# Reshaping an antibody interface on phosphohistidine phosphatase

The antibody in this study covered a mixed surface on the 14 kDa phosphohistidine phosphatase: exposed strands carrying both charged and nonpolar side chains, part of a helix, and the neighbouring loops. The binder was an Fv, made of paired heavy-chain and light-chain variable domains.

Target sequence: MSALESVAEVQIDPDGVFKYILLSVTAGKSEQHRVIVRGTKSAEYHNHIFEKVNPEIQALGLECKCLGGGKIEHNSKDKKIRIFGESTGYGKADHSVAAEKLKKAYSDYEVTWSDDKK

Starting design: VH: EVQLVQSGAEVKKPGESLKISCKGSGYSIKKDDVGWVRQMPGKGLEWMGDIFILVSQKTYSEKFKVQVTISADKSISTAYLQWSSLKASDTAMYYCAREMDSSGPYGRGQYAYWGQGTLVTVSS VL: DIVMTQTPLSLSVTPGQPASISCRSSQSVVEDDGDNFLHWYLQKPGQSPQLLIYKASNRASGVPDRFSGSGSGTDFTLKISRVEAEDVGVYYCSQSLQGLPTFGQGTKVEIK

The two are predicted to dock like this:
């Protein structure tokens, strides 16, 4: 199993509204890459998520680049995830990509997205 | 160390199409955010848009998003700027530029590496 | 779009003397965590632009220490402590908030 394959596609906190970022993870000069979703309530800023994730990826000998950010509303009781918003610093993520990843990880959920700020 | 090489100067007529290119010299720019910047004769710099080649993620300036198409070919690690129908007002120098090391936590829009420029002249 | 306004638009400097260029943004260019997404470029005659200062105050690789940047929020300054003949060209400030860069009009620096 390659280091790239070992990186989880999705890691988000349970219930609440919180910031997320989308990242491209690569191995050296390889054409191979993985797009991953990371979101946490503890992040005051989107960059805080990157600062937490980047050292973990580098420890595996990999590189990552933030592709943008937004917010996730996670409701485990109703099994709904809503993706929206943007990052002031990183710009708006492609929420449809995040939605695909979240649908796979939360297969019994209704996962929706919009370009709305709220 | 890193050099961006752009396609050569172009002399075109209004209404013609054009596609200009940007590629790393001895280096692959596939994992880079590559921006395009216009400089009209005697004028300042104008950001047009960018592309992260690996995943084809694009962003355009509102001014330019209906004027040009930004694209890439991942197999040859090349970014492109394209017009379907040139106007005389498109006469300008066009630069591609690459951000500082993309592994940095805040690395957007700070272009450390620039191509040599492609002069596009559109006249009847 | 965030409008960047430079002053002066032209500056004529005796060699060895200091120079100062002001850049003001139409709105704050501070990111969530306090970083200023404000950068400075030099375009020497007949050349491509080159990055001098990023995030208001950090010198890019290979840039002499006579160049310094300062400021926060909407008001920024580039200083050259002693202008040399090789510093001739047009200086641009640029903001890159939200990954949507805009440039100032440029300040032409000449040796008199």

All structures were predicted, and every statement about binding rests on scoring their interfaces, with nothing measured. Residues are numbered sequentially along each chain, not by an antibody convention.

In the starting model, the first two heavy-chain binding loops lay over the strand face around target T26, H33, K65 and L67. The third heavy-chain loop and the light chain met target Y45, N47 and the E86–Y90 loop. Each step was made on the working design, the best variant up to that point, and compared with it. Changes came in groups, so their individual effects can only be inferred.

## Step 1: Heavy-chain D33F and P105N, light-chain D33N

Heavy-chain D33F and P105N, together with light-chain D33N, were predicted to strengthen binding greatly. Heavy-chain position 33 traded a salt bridge to target K65 for an aromatic ring against K65 and L67. Lysine has a long hydrocarbon stem, so it can partner a ring as well as an acid. Heavy-chain N105 lost the proline's contacts with target F50 and Y90.

Light-chain N33 stayed against target Y45 and gave up a hydrogen bond to N47, but no longer put a negative charge near target E51. Broader packing and less repulsion may both have helped. This variant became the working design.

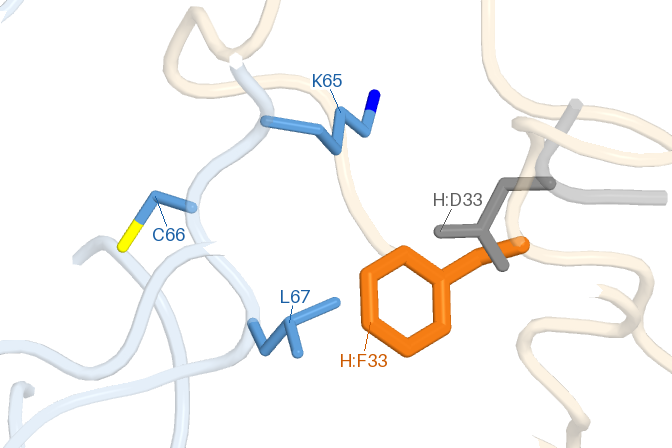
Heavy-chain D33F beside target K65, C66 and L67, with the old side chain in gray, the new one in orange and target residues in blue. Here and below, any dashes link polar atoms that lie close in one sampled model; the text goes by what most predictions agree on, which may be fewer bonds.

## Step 2: Heavy-chain F52M, Y106L and R108G

With heavy-chain F52M, Y106L and R108G, the variant scored below the working design. The methionine kept target K65 and L67 but missed S24. The leucine still lay against target N47 and Y90, without the tyrosine's hydrogen bond to the N47 backbone or its contact with G89. The glycine dropped the arginine's bond to the target Y90 backbone. Any of these losses could have contributed.

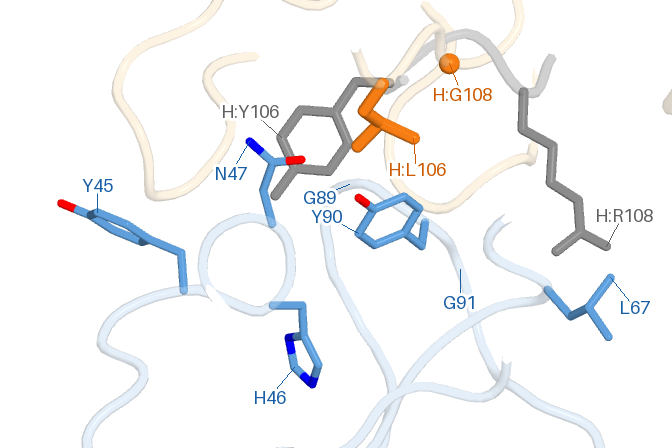
Heavy-chain Y106L and R108G near target N47, G89 and Y90.

## Step 3: Heavy-chain L54S, light-chain Q98N

Heavy-chain L54S and light-chain Q98N left predicted binding about the same and were not kept. The serine only grazed target H33, where leucine had packed. The shorter light-chain amide lost its hydrogen bond to target E86 but preserved the backbone pairing with T88. The lost contacts may have been dispensable, or offset by new ones such as a backbone bond between heavy-chain G104 and target C66.

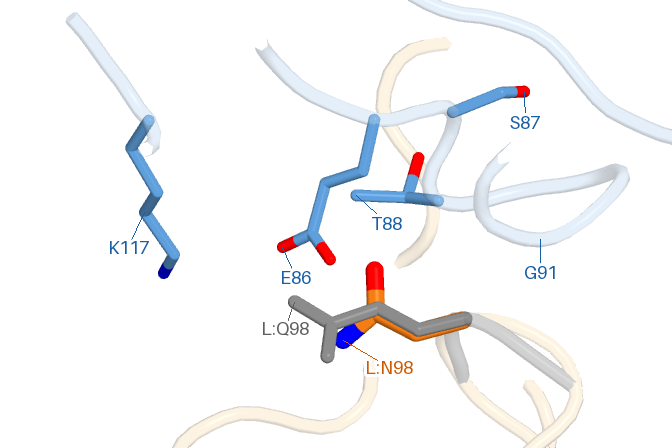
Light-chain Q98N alongside target E86, S87 and T88.

## Step 4: Heavy-chain K31T and L54Y, light-chain F37W

Combining heavy-chain K31T and L54Y with light-chain F37W was predicted to weaken binding sharply. The lysine had formed a salt bridge with target E63 and hydrogen bonds to T26 and the G28 backbone. Threonine, short and uncharged, retained only the packing against T26. The tyrosine still met target H33, but the tryptophan lost contact with G89, and the antibody shifted on the target. Losing the lysine's polar network was a plausible cause, as was the added bulk.

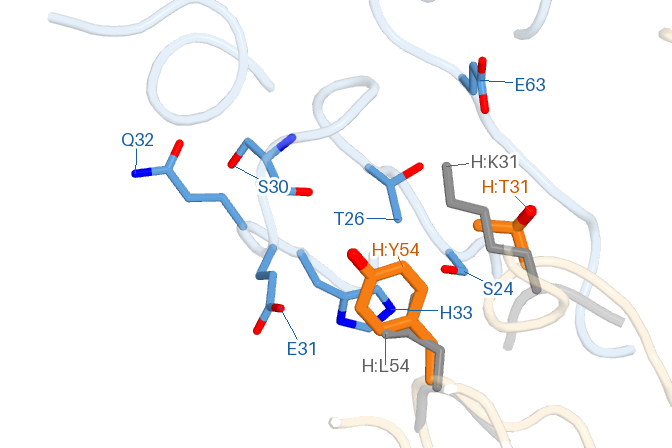
Heavy-chain K31T and L54Y with target T26, H33 and E63.

## Step 5: Heavy-chain S103L, light-chain D32N

The variant carrying heavy-chain S103L and light-chain D32N scored level with the working design, which stayed in place. Leucine, like serine, merely brushed target F50 and K65. Light-chain N32 kept the packing and backbone hydrogen bond with target Y45, neither of which requires a charged side chain.

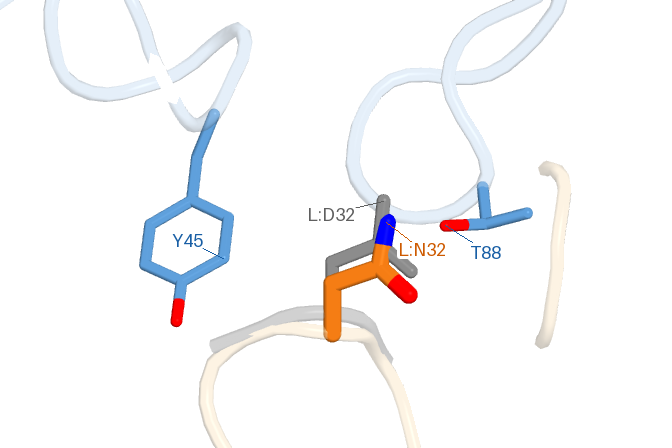
Light-chain D32N next to target Y45 and T88.

## Step 6: Heavy-chain F33M and Y106V

Heavy-chain F33M and Y106V were predicted to diminish binding substantially. Methionine made only glancing contact with target K65 and L67, where the ring had rested. Valine lost the tyrosine's hold on target N47, G89 and Y90 altogether. A flexible chain and a short branched one apparently could not stand in for these broad aromatic surfaces.

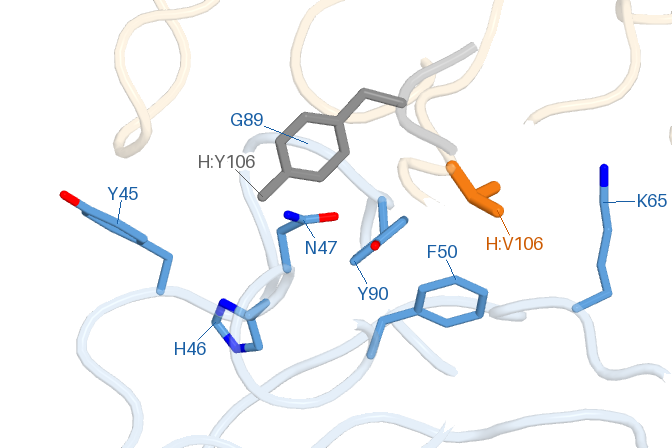
Heavy-chain Y106V near target N47, G89 and Y90.

## Step 7: Heavy-chain L54G and N105E

Pairing heavy-chain L54G with N105E gave a variant that scored below the working design. Glycine removed most of the contact with target H33, and the glutamate only skimmed K65 and Y90. Although new contacts formed elsewhere, heavy-chain K31 came away from target T26, and heavy-chain F33 from target K65. Glycine's flexibility may have unsettled the fit across the strands.

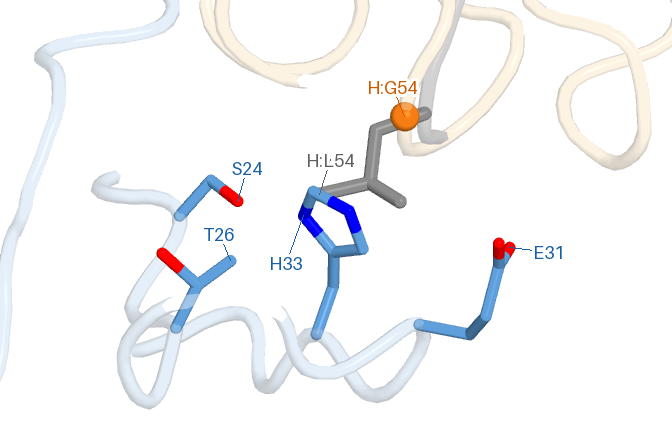
Heavy-chain L54G facing target S24, T26, E31 and H33.

## Step 8: Heavy-chain F52P and S102R

A large weakening of binding was predicted for heavy-chain F52P with S102R. The phenylalanine had spanned target S24, K65 and L67, whereas proline scarcely reached L67. Proline also restricts the backbone and may have distorted the loop. The arginine added positive charge near target K65 without a firm contact, and heavy-chain K31 again lost its grip on target T26.

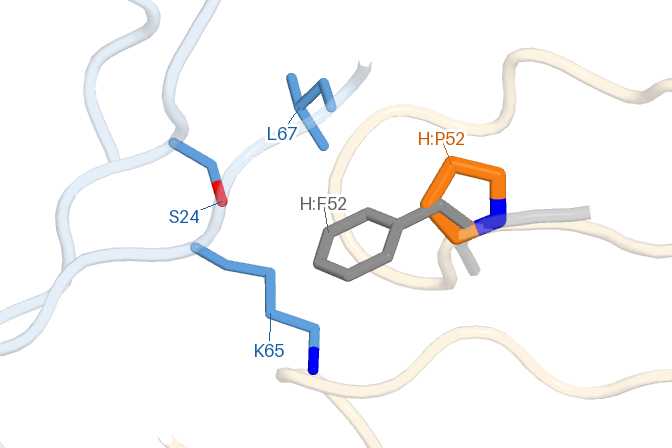
Heavy-chain F52P over target S24, K65 and L67.

## Step 9: Heavy-chain F52Y and Q57L

Predicted binding held steady with heavy-chain F52Y and Q57L, so neither was adopted. Tyrosine preserved the ring's packing and added a hydrogen bond to target S24. Leucine replaced a bond to the target L67 backbone with nonpolar contact on the same residue. Other hydrogen bonds came and went, and the gains and losses seem to have balanced.

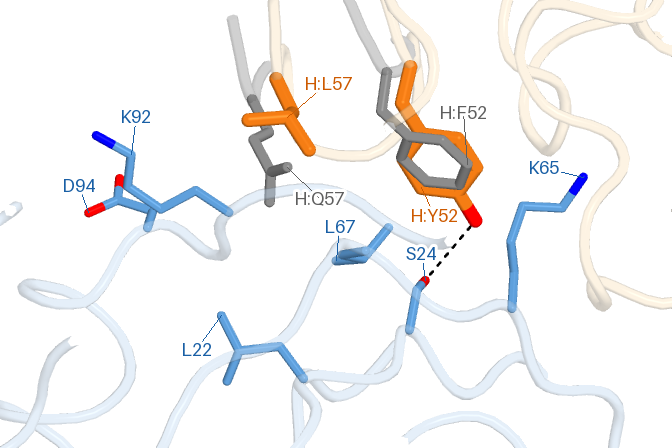
Heavy-chain F52Y and Q57L with target S24, K65 and L67.

## Step 10: Light-chain F37L and Q98F

Light-chain F37L and Q98F were predicted to boost binding, and both entered the working design. Light-chain F98 gave up the hydrogen bond to target E86 but lay along E86, S87 and T88, with its backbone pairing intact. A flat ring can cover even a polar loop well, which may explain the gain. The smaller light-chain L37 made only faint contact with target T88 and G89. Nearby, heavy-chain R108 gained a backbone bond to target G89, while heavy-chain Y106 lost its packing.

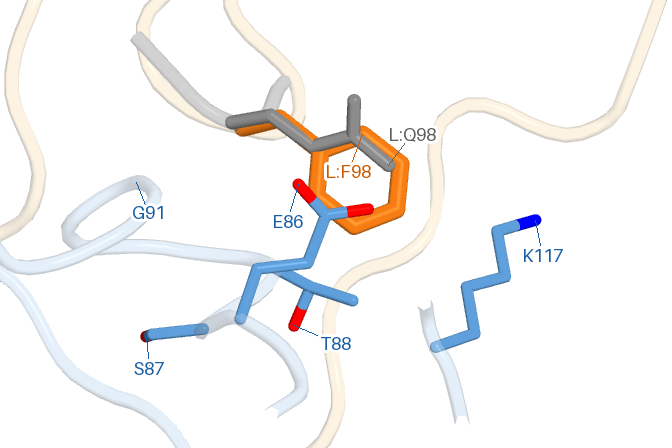
Light-chain Q98F beside target E86, S87 and T88.

## Step 11: Heavy-chain S103Y, light-chain D32L and N33W

Heavy-chain S103Y with light-chain D32L and N33W scored below the updated working design. Both new light-chain residues still rested on target Y45, but position 32 lost its packing and backbone hydrogen bond with target T88. The heavy-chain tyrosine found no stable partner, and neighbouring S102 lost its backbone bond to target K65. The larger side chains appear to have disturbed existing contacts for little return.

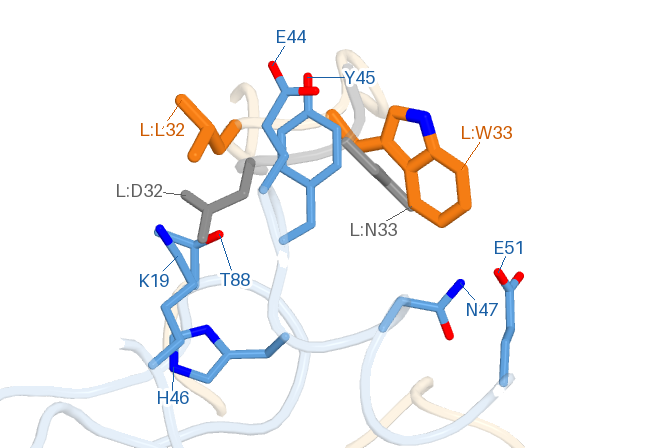
Light-chain D32L and N33W near target Y45, H46 and T88.

## Step 12: Heavy-chain G107M, light-chain D32T

Binding was predicted to weaken with heavy-chain G107M and light-chain D32T. Threonine, like leucine before it, kept target Y45 and lost T88. The methionine made no lasting contact, while heavy-chain S102 and R108 lost backbone bonds to target K65 and G89, respectively. Glycine permits backbone shapes that other residues resist, so replacing it may have altered the loop.

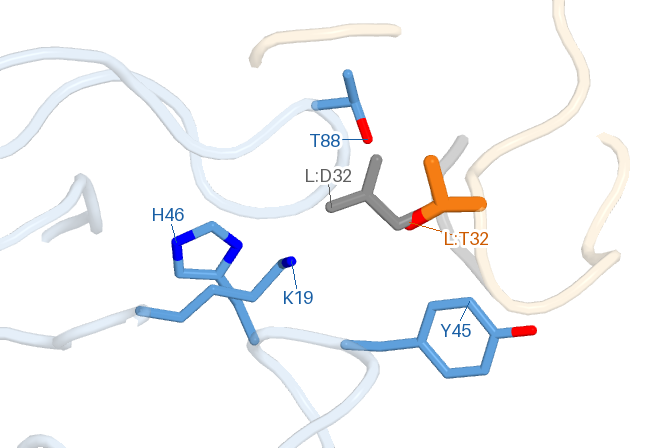
Light-chain D32T with target Y45, H46 and T88.

## Step 13: Heavy-chain K31V and F52W

The variant with heavy-chain K31V and F52W scored far below the working design. Tryptophan covered the same target residues as phenylalanine, but valine could make none of the lysine's polar contacts with target T26, G28 and E63. Read alongside step 4, this pointed to the lysine as important, although a cost from the larger ring could not be excluded.

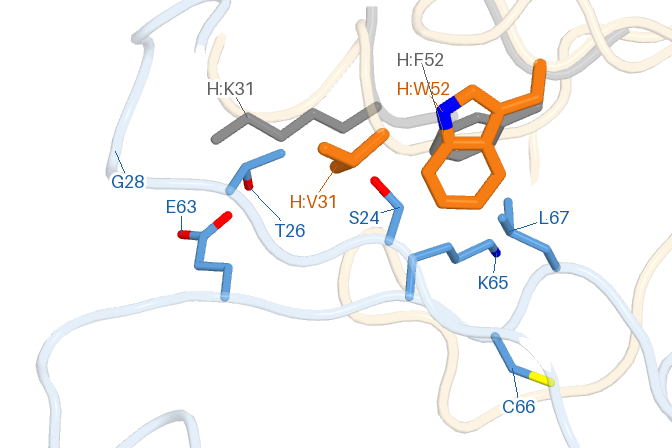
Heavy-chain F52W and K31V near target S24, T26, E63, K65 and L67.

## Step 14: Heavy-chain S102T and N105R

Heavy-chain S102T and N105R made little difference to predicted binding and were set aside. Threonine kept the hydrogen bond to target K65, as might be expected for a bond made through the antibody's backbone. Arginine sat only loosely by target F50 and Y90, suggesting that the asparagine's packing against F50 had mattered little.

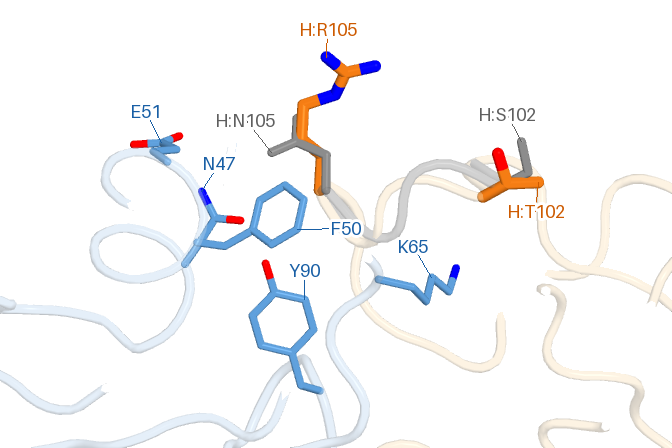
Heavy-chain N105R and S102T beside target F50, K65 and Y90.

## Step 15: Heavy-chain N105P, light-chain E31A

With heavy-chain N105P and light-chain E31A, the variant scored above the working design and replaced it. Proline, the starting residue at this position, now rested against target N47. Next to it, heavy-chain Y106 regained packing with target N47 and G89 and its bond to the N47 backbone. The light-chain alanine stayed on target T88 without the glutamate's bond to the G89 backbone. Proline may have steadied the tyrosine, or alanine may have avoided the cost of partly burying a charge.

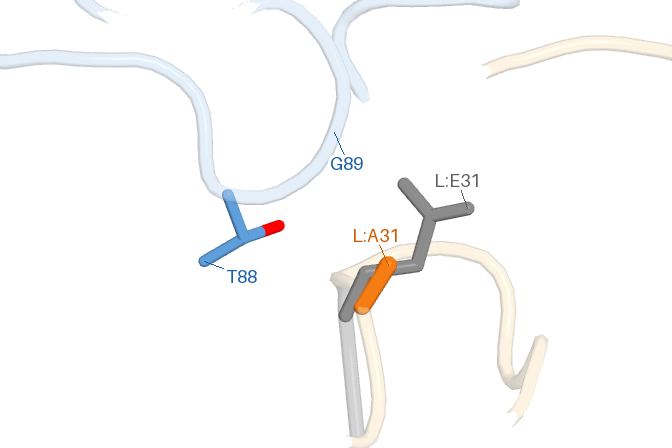
Light-chain E31A next to target T88 and G89.

## Step 16: Heavy-chain L54Y, light-chain A31H and G99N

Heavy-chain L54Y plus light-chain A31H and G99N was predicted to diminish binding severely. The tyrosine reached beyond target H33 to T26, E31 and the S30 backbone. The histidine added contact with target G89, and the asparagine remained peripheral. Elsewhere, heavy-chain E99 lost its salt bridge to target K65, and heavy-chain P105 and Y106 loosened their hold on target N47. The local gains may have come at the expense of the overall fit.

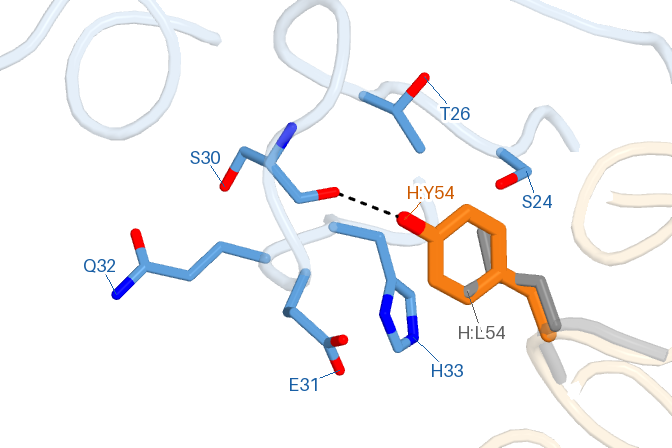
Heavy-chain L54Y among target T26, S30, E31 and H33.

## Step 17: Heavy-chain L54F and Y106W

Heavy-chain L54F and Y106W together scored far below the working design. Phenylalanine spread over target T26, E31 and H33, but tryptophan kept none of the tyrosine's contacts with target N47, G89 and Y90. Light-chain A31 also parted from target T88, and light-chain D32 lost a hydrogen bond to target H46. The tryptophan may have been too large for its site, and the phenylalanine may also have strained the fit.

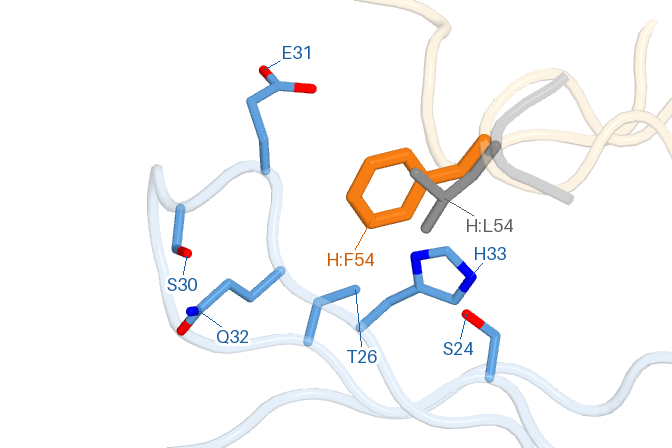
Heavy-chain L54F facing target T26, E31 and H33.

## The resulting design

The working design from step 15 was the best overall and scored far above the start. It carried heavy-chain D33F and light-chain E31A, D33N, F37L and Q98F, with heavy-chain position 105 back at proline. Its interface was predicted with confidence.

Final design: VH: EVQLVQSGAEVKKPGESLKISCKGSGYSIKKDFVGWVRQMPGKGLEWMGDIFILVSQKTYSEKFKVQVTISADKSISTAYLQWSSLKASDTAMYYCAREMDSSGPYGRGQYAYWGQGTLVTVSS VL: DIVMTQTPLSLSVTPGQPASISCRSSQSVVADNGDNLLHWYLQKPGQSPQLLIYKASNRASGVPDRFSGSGSGTDFTLKISRVEAEDVGVYYCSQSLFGLPTFGQGTKVEIK

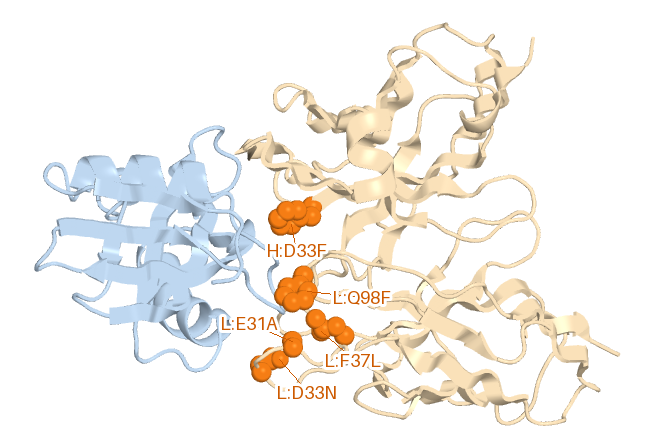
The whole final complex, with the target in pale blue, the binder in pale orange and side chains that differ from the start as orange spheres.

## What the predictions favored on this target

On the strand face, the predictions favored aromatic rings around target K65 and L67: phenylalanine at heavy-chain 33, and phenylalanine or tyrosine at heavy-chain 52. They also favored lysine at heavy-chain 31, long and positive enough to reach target G28 and E63. Between target N47 and Y90, tyrosine was preferred at heavy-chain 106, where variants with leucine, valine or tryptophan all scored lower.

On the light chain, the preferred combination placed F98 and a small A31 against the target T88 loop, with leucine at 37 and a neutral N33 on target Y45. Light-chain 32 accepted aspartate or asparagine, whereas variants with leucine or threonine fell behind.

The predictions argued against shortening heavy-chain K31, removing the rings at heavy-chain 33 and 52, or placing an aromatic residue at heavy-chain 54, though no change was tested alone. They favored added packing that fitted with the rest of the interface, and extra contacts at one position were no guarantee of a higher score.